# Antibody changes at the KaiB interface

The target is the circadian clock protein KaiB from Flavobacteriaceae. The site centres on a loop and the helix that follows it, flanked by a strand and further loops, and mixes hydrophobic side chains with charged ones. The binder is an antibody Fv with a heavy and a light chain.

Target sequence: MDDSSDGSSTTKHKFMLFVSGMSVKSGHAIENLRKICDQYLKDAYELEIIDISRDTEQAAIHQIVAIPTLIKTNPAPRRIILGDLSDKEKVLRILNIRE

Starting antibody: VH: EVQLVQSGAEVKKPGESLKISCKGSGYTFAGYVMGWVRQMPGKGLEWMGIILPEISVTRYSPSFQGQVTISADKSITTAYLQWSSLKASDTAMYYCARATFSPGFEYWGQGTLVTVSS VL: DIVMTQTPLSSPVTLGQPASISCRSSQSLEDDDGKNRLSWLQQRPGQPPRLLIYDASNRFSGVPDRFSGSGAGTDFTLKISRVEAEDVGVYYCMQHIEYPFTFGGGTKVEIK

In silico complex, binder last:
């Protein structure tokens, strides 16, 4: 009865994070993103980590020109953030994540 | 709460193998980097390496590359540090820590004392 | 490798008095975002290390405000404004700007 409308507030965010092995910058990006997601999205997100040292085709398909790169694919609109995601307020703003 | 619980103390002879463990709880284990740190008796701290369990990617300190193996089992939220052939110089306290690149090593296990003597 | 040099090696302190610990790095620890990747750890006797200060000056959760960190670039300081009995232990700085991550040699704080 009161379930489906509340379900829209639990829309899963979907992310792709392009990294290069465990470089220090890649490590920062992974951790910064995970902390933001755990704090503001809880269990309502999915994250795919793509190591471009092993999957150069995905980097080409998504036109990755810098590492690390975050792509939010859901919910719309698609957003792209370069760098290690260290500026939490900027990341939240670009990704449109409410506090 | 984040907790890291390590396996118990070990007394071994040179040449024996050993695998010690670090079980993480209170967080999404697979998504955070786990590090290992050695402390030789009466000495300071040495970074050994890290693993990201989600994709099984490791990075070792050059001093430990080829000397130990770092691994993890996501299904039981446990990281491992492993020797194929212990040396007396491996006698030390070994800590796991949830290794973060910022703010650093936030949460630490209680340590596993490994004693290797003939 | 980035060499981390701590002074003093030992700091005997009268209870209630301040203590100051220096850490110097062989290279700048300042990252592209302006943050200094320097942490301070405390290891009480018989205990694992615990994080006190990160990014040179930020106190980690649950750390008393008598602990403060300062510095930038290659020179960093940890201060304890009023040493308490529970502050006895060894303090380490650690850099995590580049591999391999490295620690200072430690500074023992003890009550004289």
């Amino acid at each position: 009865m009161d379930d489906s409308s509340d379900g829209s507030s639990t829309t899963k965010h979907k992310f792709m994070l392009f990294v290069s092995g465990m470089s220090v910058k890649s490590g920062h990006a992974i951790e910064n993103l995970r902390k933001i997601c755990d704090q503001y999205l809880k269990d309502a997100y999915e994250l795919e980590i793509i190591d471009i040292s092993r999957d150069t085709e995905q980097a080409a398909i998504h036109q990755i020109v810098a590492i690390p790169t975050l792509i939010k694919t859901n919910p719309a609109p698609r957003r792209i953030i370069l760098g290690d995601l260290s500026d939490k307020e900027k990341v939240l703003r670009i990704l449109n994540i409410r506090e | 709460e984040v907790q890291l619980v390590q396996s118990g103390a070990e007394v071994k002879k040179p040449g024996e193998s050993l695998k010690i463990s670090c079980k993480g709880s209170g967080y999404t284990f697979a998504g955070y980097v786990m590090g290992w740190v050695r402390q030789m008796p009466g000495k300071g701290l040495e970074w050994m390496g890290i693993i990201l369990p989600e994709i099984s990617v490791t990075r070792y300190s050059p001093s430990f590359q080829g000397q130990v193996t770092i691994s993890a089992d996501k299904s039981i939220t446990t990281a491992y540090l492993q020797w194929s052939s212990l040396k007396a110089s491996d006698t030390a306290m070994y800590y796991c820590a949830r290794a973060t690149f910022s703010p650093g090593f936030e949460y630490w296990g209680q340590g596993t004392l490994v004693t290797v003597s003939s | 490798d980035i060499v981390m040099t701590q002074t003093p090696l030992s700091s005997p302190v009268t209870l209630g008095q301040p203590a100051s610990i220096s850490c110097r790095s062989s290279q700048s620890l300042e990252d592209d975002d302006g943050k200094n990747r320097l942490s301070w750890l405390q290891q009480r006797p018989g205990q694992p290390p615990r994080l006190l200060i990160y990014d040179a000056s930020n106190r980690f959760s649950g750390v008393p405000d008598r602990f403060s960190g300062s510095g930038a670039g290659t020179d960093f300081t940890l201060k304890i404004s009023r040493v308490e009995a529970e502050d006895v232990g060894v303090y380490y700085c650690m850099q995590h700007i580049e591999y391999p991550f490295t620690f200072g040699g430690g500074t023992k704080v003890e009550i004289k």

All structures and binding effects described here are computed, and none is measured. Numbering runs sequentially along each chain, not by an antibody scheme, and antibody residues are marked heavy or light. Each mutant is made from, and compared with, the baseline: the best design up to that point.

## The heavy CDR3 and light CDR1 loops

What happens when heavy Phe101His, light Asp32Lys and light Arg37Leu are combined?

Result: The mutant is predicted to bind far worse, and the starting design remains the baseline. There, heavy Phe101 lies against target Met22, Val24, Gly27, His28 and Glu31, while light Asp32 and Arg37 form salt bridges with target Lys25 and Asp84, respectively.

The mutant cannot be placed reliably on the target, so its contacts are unknown. A more polar ring, a reversed charge and a lost charge could each do harm, but their effects cannot be separated here.

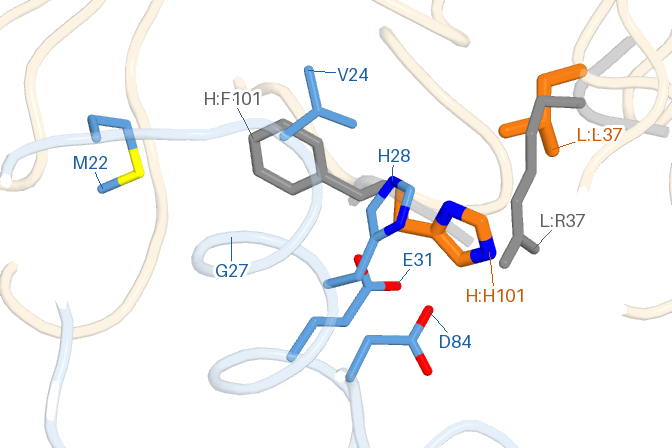
Heavy Phe101His and light Arg37Leu, with old side chains in gray, new ones in orange, and target Met22, Val24, Gly27, His28, Glu31 and Asp84 in blue. Each close-up shows one of several predicted models, with close polar atoms joined by dashes; the discussion ignores those that don't recur across predictions.

What does light Arg37Trp do on its own?

Result: The modelled interaction gets much weaker, and the change is dropped. Tryptophan rests against target His28 as arginine does, but cannot form the salt bridge to target Asp84. Light Asp31 and Asp32 also lose their salt bridges to target Lys25, and light Phe101 leaves target Val24. These wider losses suggest that the bulky indole disturbs how the light chain sits.

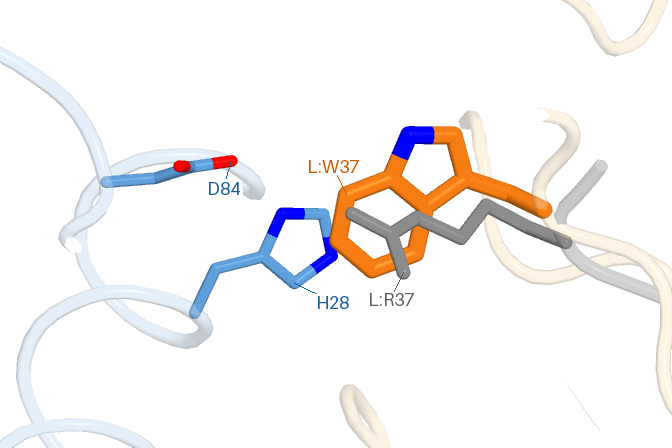
Light Arg37Trp beside target His28 and Asp84.

How does heavy Ala99Arg, at the start of CDR3, affect the complex?

Result: It is predicted to destabilize the complex greatly, so alanine stays. Alanine only grazes target Glu31, and arginine grazes target Val24 and Glu31 without forming a salt bridge.

Contacts shift elsewhere. Heavy Tyr32, Glu54 and Arg59 gain contacts with target Glu31, Ile49 and the Met22 backbone, respectively, but heavy Leu52 and Val57 come away from target Met22, and heavy Phe101 from target Gly27. Accommodating a long, charged side chain may upset the central packing.

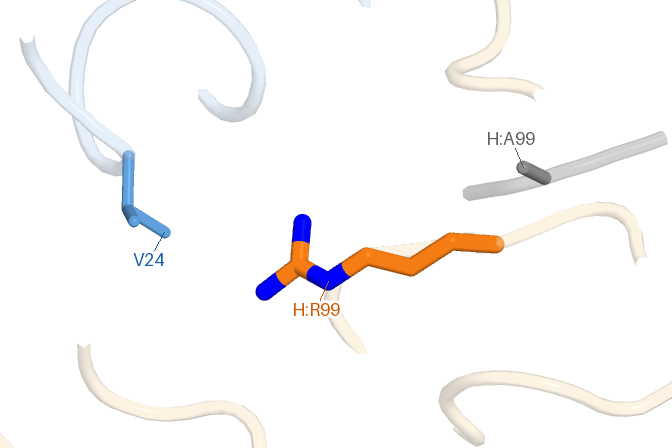
Heavy Ala99Arg with target Val24.

What about heavy Ala99Phe at the same position?

Result: This change is predicted to strengthen binding, and the mutant becomes the baseline. Like alanine, phenylalanine hardly reaches target Glu31. Elsewhere, heavy Val57 gains contact with target Asp51, and light Asp31 no longer sits near the like charge of target Asp84. Heavy Leu52 loses contact with target Ile30, and heavy Ser102 loses its backbone hydrogen bond to target Lys35. The benefit seems indirect, perhaps because the ring supports the loop from within the antibody.

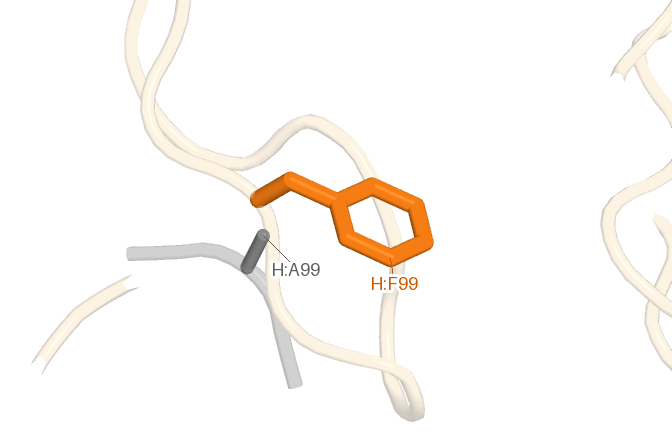
Heavy Ala99Phe, with no target residue close enough to be drawn.

## The CDR1 loops and light CDR3

What follows from heavy Thr28Asn, light Asp33Asn and light Ile97Thr together?

Result: The modelled interaction gets stronger, and all three changes are carried forward. Heavy position 28 has no lasting target contact before or after, and light position 97 only brushes target Val24 in either form. Light Asp33 has no stable contact in the baseline, whereas asparagine hydrogen-bonds to target Asp84 and Ser86.

A neutral amide can donate a hydrogen bond to a carboxylate that would repel aspartate. That makes light Asn33 a plausible contributor, although this mutant does not isolate it.

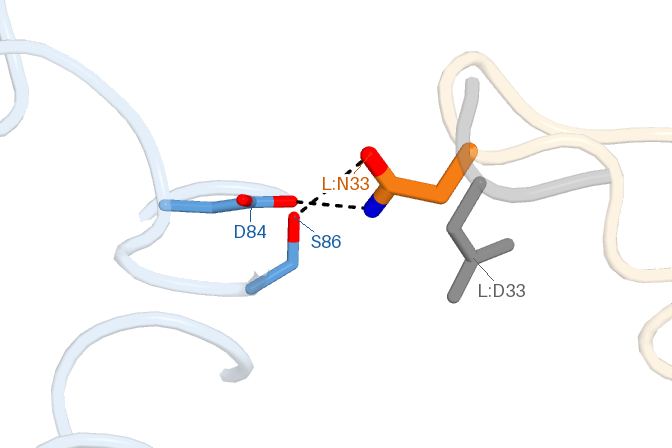
Light Asp33Asn with target Asp84 and Ser86.

What is the effect of heavy Gly31His?

Result: It is predicted to stabilize the complex and joins the baseline. Glycine makes a backbone hydrogen bond to target Arg34, whereas histidine lies against that residue instead. An imidazole offers a flat surface to arginine's long side chain, and this packing appears to be worth more than the lost bond.

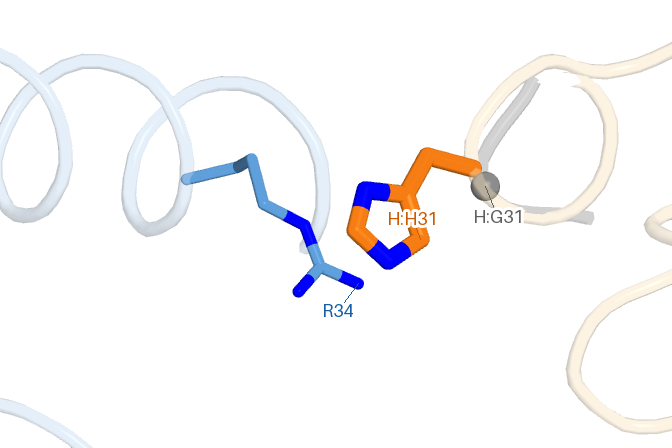
Heavy Gly31His next to target Arg34.

Does light His96Asn, in CDR3, alter the interaction?

Result: Predicted binding is about the same, and histidine stays. Histidine has no persistent target contact, and asparagine only skims target Val24. Heavy Arg59 gains a hydrogen bond to the backbone of target Gly21, while light Tyr99 loses its packing against target Met22. These shifts may offset each other.

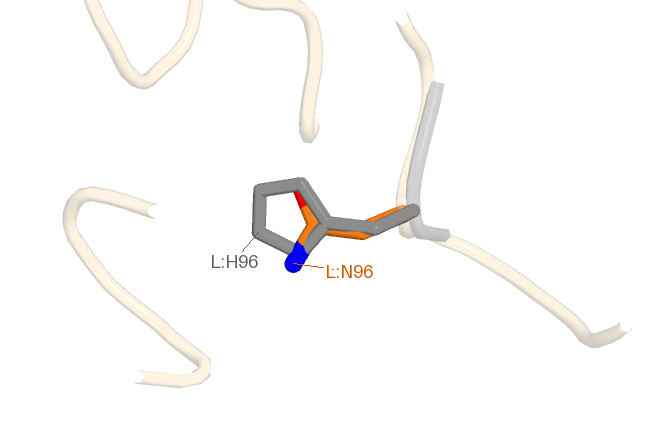
Light His96Asn, with no target residue near enough to show.

## Heavy CDR2 and the loops facing the target helix

How does heavy Ser56Lys fare?

Result: The mutant is about level with the baseline by the score and is not kept. Serine makes a backbone hydrogen bond to target Arg54, while lysine holds no steady contact. That bond therefore seems to contribute little.

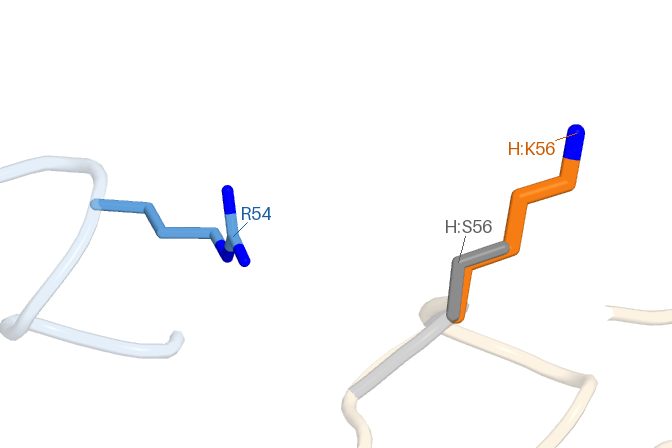
Heavy Ser56Lys with target Arg54.

What happens with light Arg37Tyr?

Result: The modelled interaction is essentially unchanged, so arginine remains. In this baseline, arginine only grazes target His28 and no longer pairs with target Asp84. Tyrosine settles against that histidine. The contrast with tryptophan may reflect the smaller ring, or the absence of a salt bridge to lose; the different baselines leave this open.

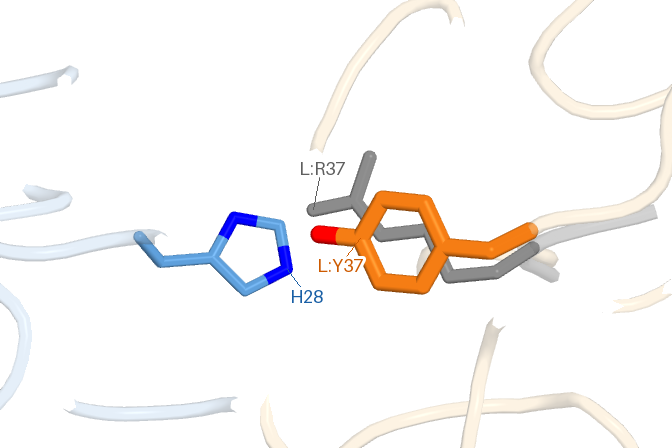
Light Arg37Tyr beside target His28.

And heavy Ser102Asn, in CDR3?

Result: This mutant is predicted to bind about as well as the baseline, which stands. Serine makes glancing contact with target His28, Glu31 and Lys35, and asparagine with Glu31 alone. Neither small polar side chain engages the helix firmly, which probably explains the tolerance.

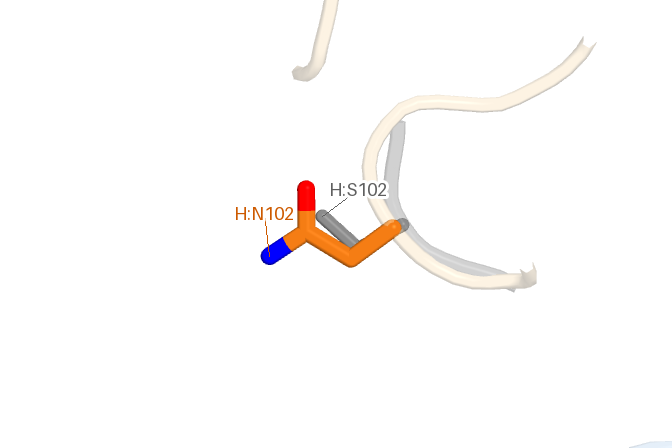
Heavy Ser102Asn, with no target residue within drawing distance.

What do heavy His31Pro, Ser56Arg and Phe101Tyr do together?

Result: They are predicted to weaken binding, and none is retained. Heavy Pro31 still meets target Arg34, and heavy Arg56 keeps the backbone hydrogen bond to target Arg54. Heavy Tyr101 touches the same residues as phenylalanine and preserves the backbone bond to target Glu31.

The contacts do not explain the loss. Proline's rigidity, added positive charge near target Arg54 and the cost of burying a hydroxyl are all possible causes.

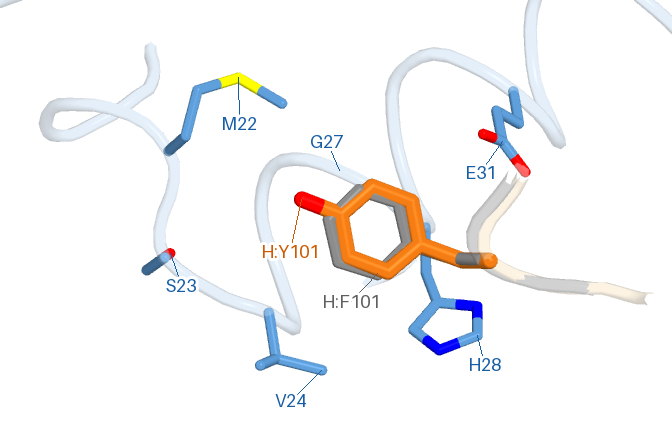
Heavy Phe101Tyr among target Met22, Ser23, Val24, Gly27, His28 and Glu31.

What comes of lengthening a CDR2 side chain with heavy Val57Met?

Result: The predicted stability of the complex hardly moves, and valine stays. Methionine keeps valine's contacts with target Gly21, Met22 and Asp51 and also reaches target Val19. The extra contact may only just repay the cost of ordering a flexible side chain.

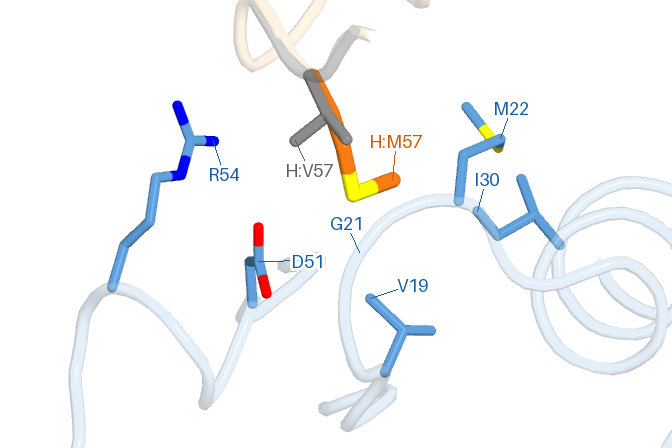
Heavy Val57Met with target Val19, Gly21, Met22, Ile30, Asp51 and Arg54.

How does a mutant carrying heavy Val33Met, heavy Glu54Phe and light Arg37Gln compare?

Result: It is inferior by the score and is set aside. Heavy Val33 scarcely meets target Met22, whereas methionine presses against target Met22 and Gly27. Heavy position 54 trades its salt bridge with target Arg34 for hydrophobic contact with target Leu47 and Ile49. Light position 37 still just brushes target His28.

Heavy Tyr32 gains packing and a hydrogen bond with target Arg34, and heavy Ser102 gains a backbone bond to target Glu31. However, heavy Phe101 loses its packing against target Met22 and Glu31, and heavy Val57 leaves target Asp51. The lost salt bridge and ring packing may outweigh the gains, though no single change can be blamed.

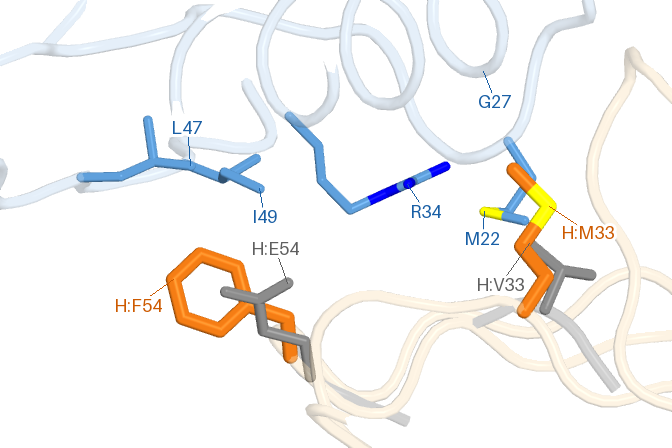
Heavy Glu54Phe and Val33Met with target Met22, Gly27, Arg34, Leu47 and Ile49.

## Heavy CDR3 and the light chain edge

What does heavy Phe99Thr do?

Result: The mutant is predicted to bind worse, so phenylalanine is kept. Both residues make only marginal contact with target Glu31, so direct contacts do not account for the difference. Phenylalanine's advantage over both alanine and threonine, together with the arginine result, suggests that uncharged bulk here helps shape the loop.

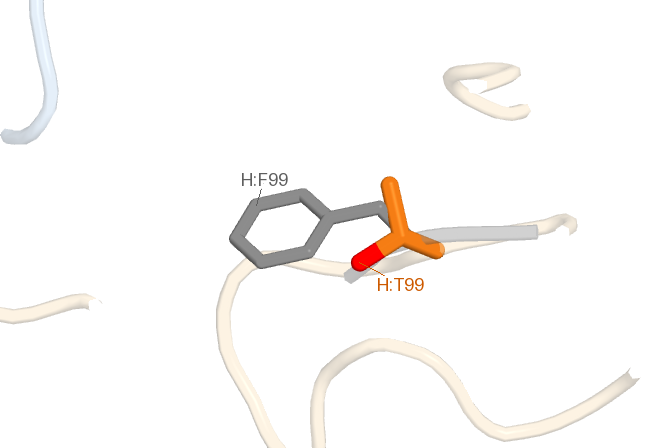
Heavy Phe99Thr, with no target residue close enough to appear.

How does light Asn33His compare with the baseline?

Result: The modelled interaction is about as strong as before, and asparagine remains. Histidine keeps the hydrogen bonds to target Asp84 and Ser86 and adds packing against both. A side chain that can donate hydrogen bonds seems sufficient here, with little to gain from more surface.

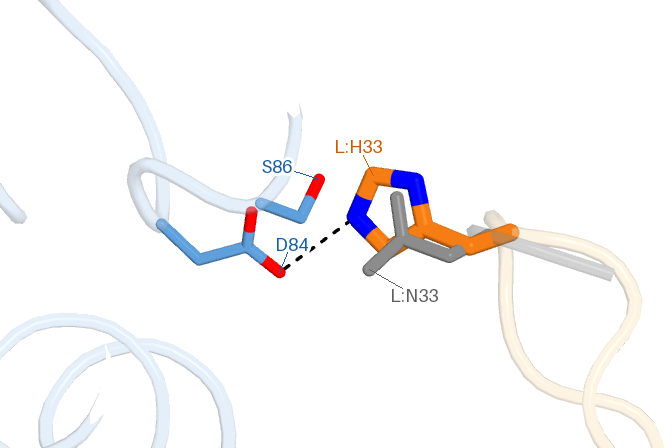
Light Asn33His with target Asp84 and Ser86.

What happens when heavy Phe101Thr is made alone?

Result: It is predicted to weaken binding greatly and is rejected. Phenylalanine spans target Met22, Val24, Gly27, His28 and Glu31. Threonine keeps the backbone bond to target Glu31 and adds hydrogen bonds to target His28 and Glu31, but its packing shrinks to His28. Heavy Thr100 also loses contact with target Glu31.

Target Gly27 has no side chain, which probably leaves room on the helix for a broad ring. The new hydrogen bonds apparently cannot make up for leaving that patch uncovered.

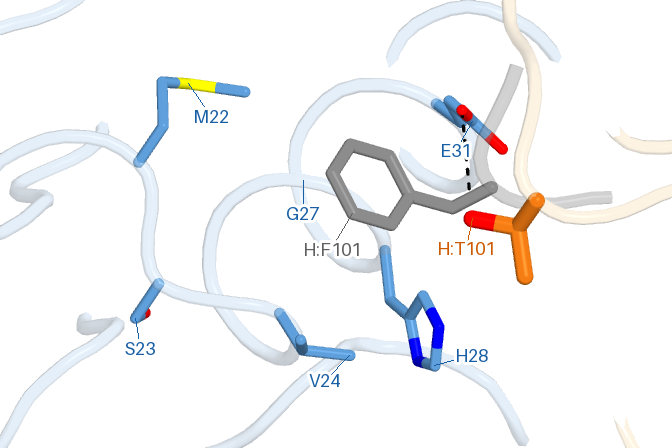
Heavy Phe101Thr among target Met22, Ser23, Val24, Gly27, His28 and Glu31.

## Around target Met22

Does heavy Arg59Lys make a difference?

Result: The two designs are roughly equal by the score, and the baseline is unchanged. Arginine lightly touches target Met22 and Ser23, while lysine keeps the positive charge but has no lasting contact. There seems to be little here to lose.

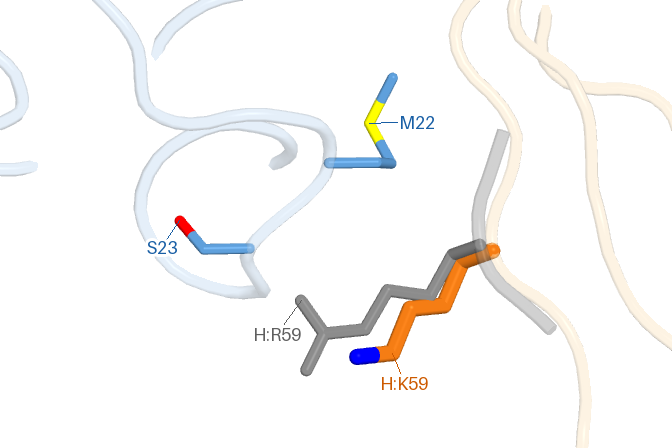
Heavy Arg59Lys with target Met22 and Ser23.

What is the effect of heavy Val33Tyr, in CDR1?

Result: The change is predicted to destabilize the complex severely, so valine stays. Tyrosine turns valine's faint contact with target Met22 into full packing, and heavy Ile50 and Arg59 also close in on that methionine. Heavy Phe101, however, loses its contact with it.

The same loss appears in the mutant containing heavy Val33Met. This suggests that a larger side chain at heavy position 33 competes with the CDR3 ring for target Met22.

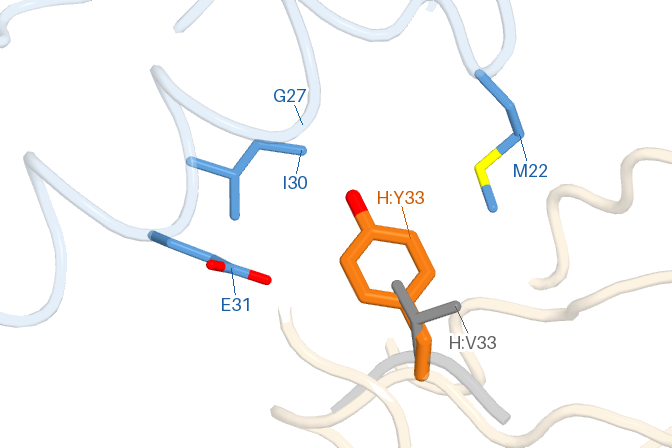
Heavy Val33Tyr with target Met22, Gly27, Ile30 and Glu31.

## The whole interface

The best design carries heavy Thr28Asn, Gly31His and Ala99Phe with light Asp33Asn and Ile97Thr. It is predicted to bind far better than the starting antibody, and its interface is modelled with confidence.

Final antibody: VH: EVQLVQSGAEVKKPGESLKISCKGSGYNFAHYVMGWVRQMPGKGLEWMGIILPEISVTRYSPSFQGQVTISADKSITTAYLQWSSLKASDTAMYYCARFTFSPGFEYWGQGTLVTVSS VL: DIVMTQTPLSSPVTLGQPASISCRSSQSLEDDNGKNRLSWLQQRPGQPPRLLIYDASNRFSGVPDRFSGSGAGTDFTLKISRVEAEDVGVYYCMQHTEYPFTFGGGTKVEIK

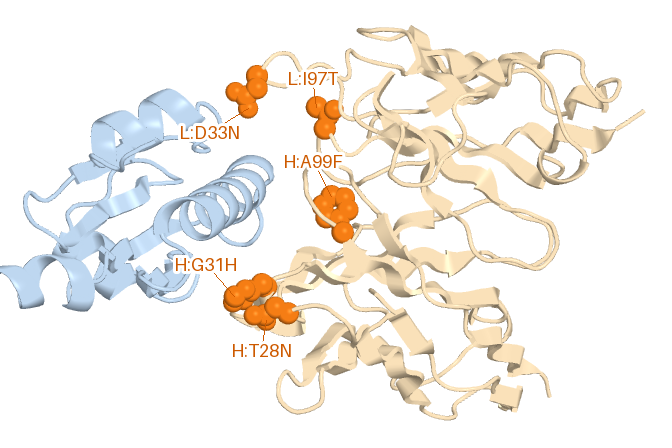
The whole final complex, with the target in pale blue, the antibody in pale orange and side chains that differ from the start as orange spheres.

At the centre, the predictions favor phenylalanine at heavy position 101, covering the target patch from Met22 to Glu31. Hydrophobic heavy Leu52 and Val57 and aromatic light Tyr99 also surround target Met22, with the tyrosine hydrogen-bonding to its backbone. Phenylalanine is preferred at heavy position 99, probably as internal support, and compact valine at heavy position 33.

Around this centre, the favored designs meet target Arg34 with a histidine ring at heavy position 31 and a carboxylate at heavy position 54. They pair light Asp32 with target Lys25, and offer target Asp84 and Ser86 a hydrogen-bonding asparagine or histidine at light position 33. Heavy positions 56, 57, 59 and 102 and light position 96 tolerate the single changes tried, without predicted gain.

The predictions disfavor a small polar residue at heavy position 101, arginine or threonine at heavy position 99, tyrosine at heavy position 33, and tryptophan in place of a salt-bridging light Arg37. Across these mutants, added contacts do not pay when heavy Phe101 loses part of its hold on the target.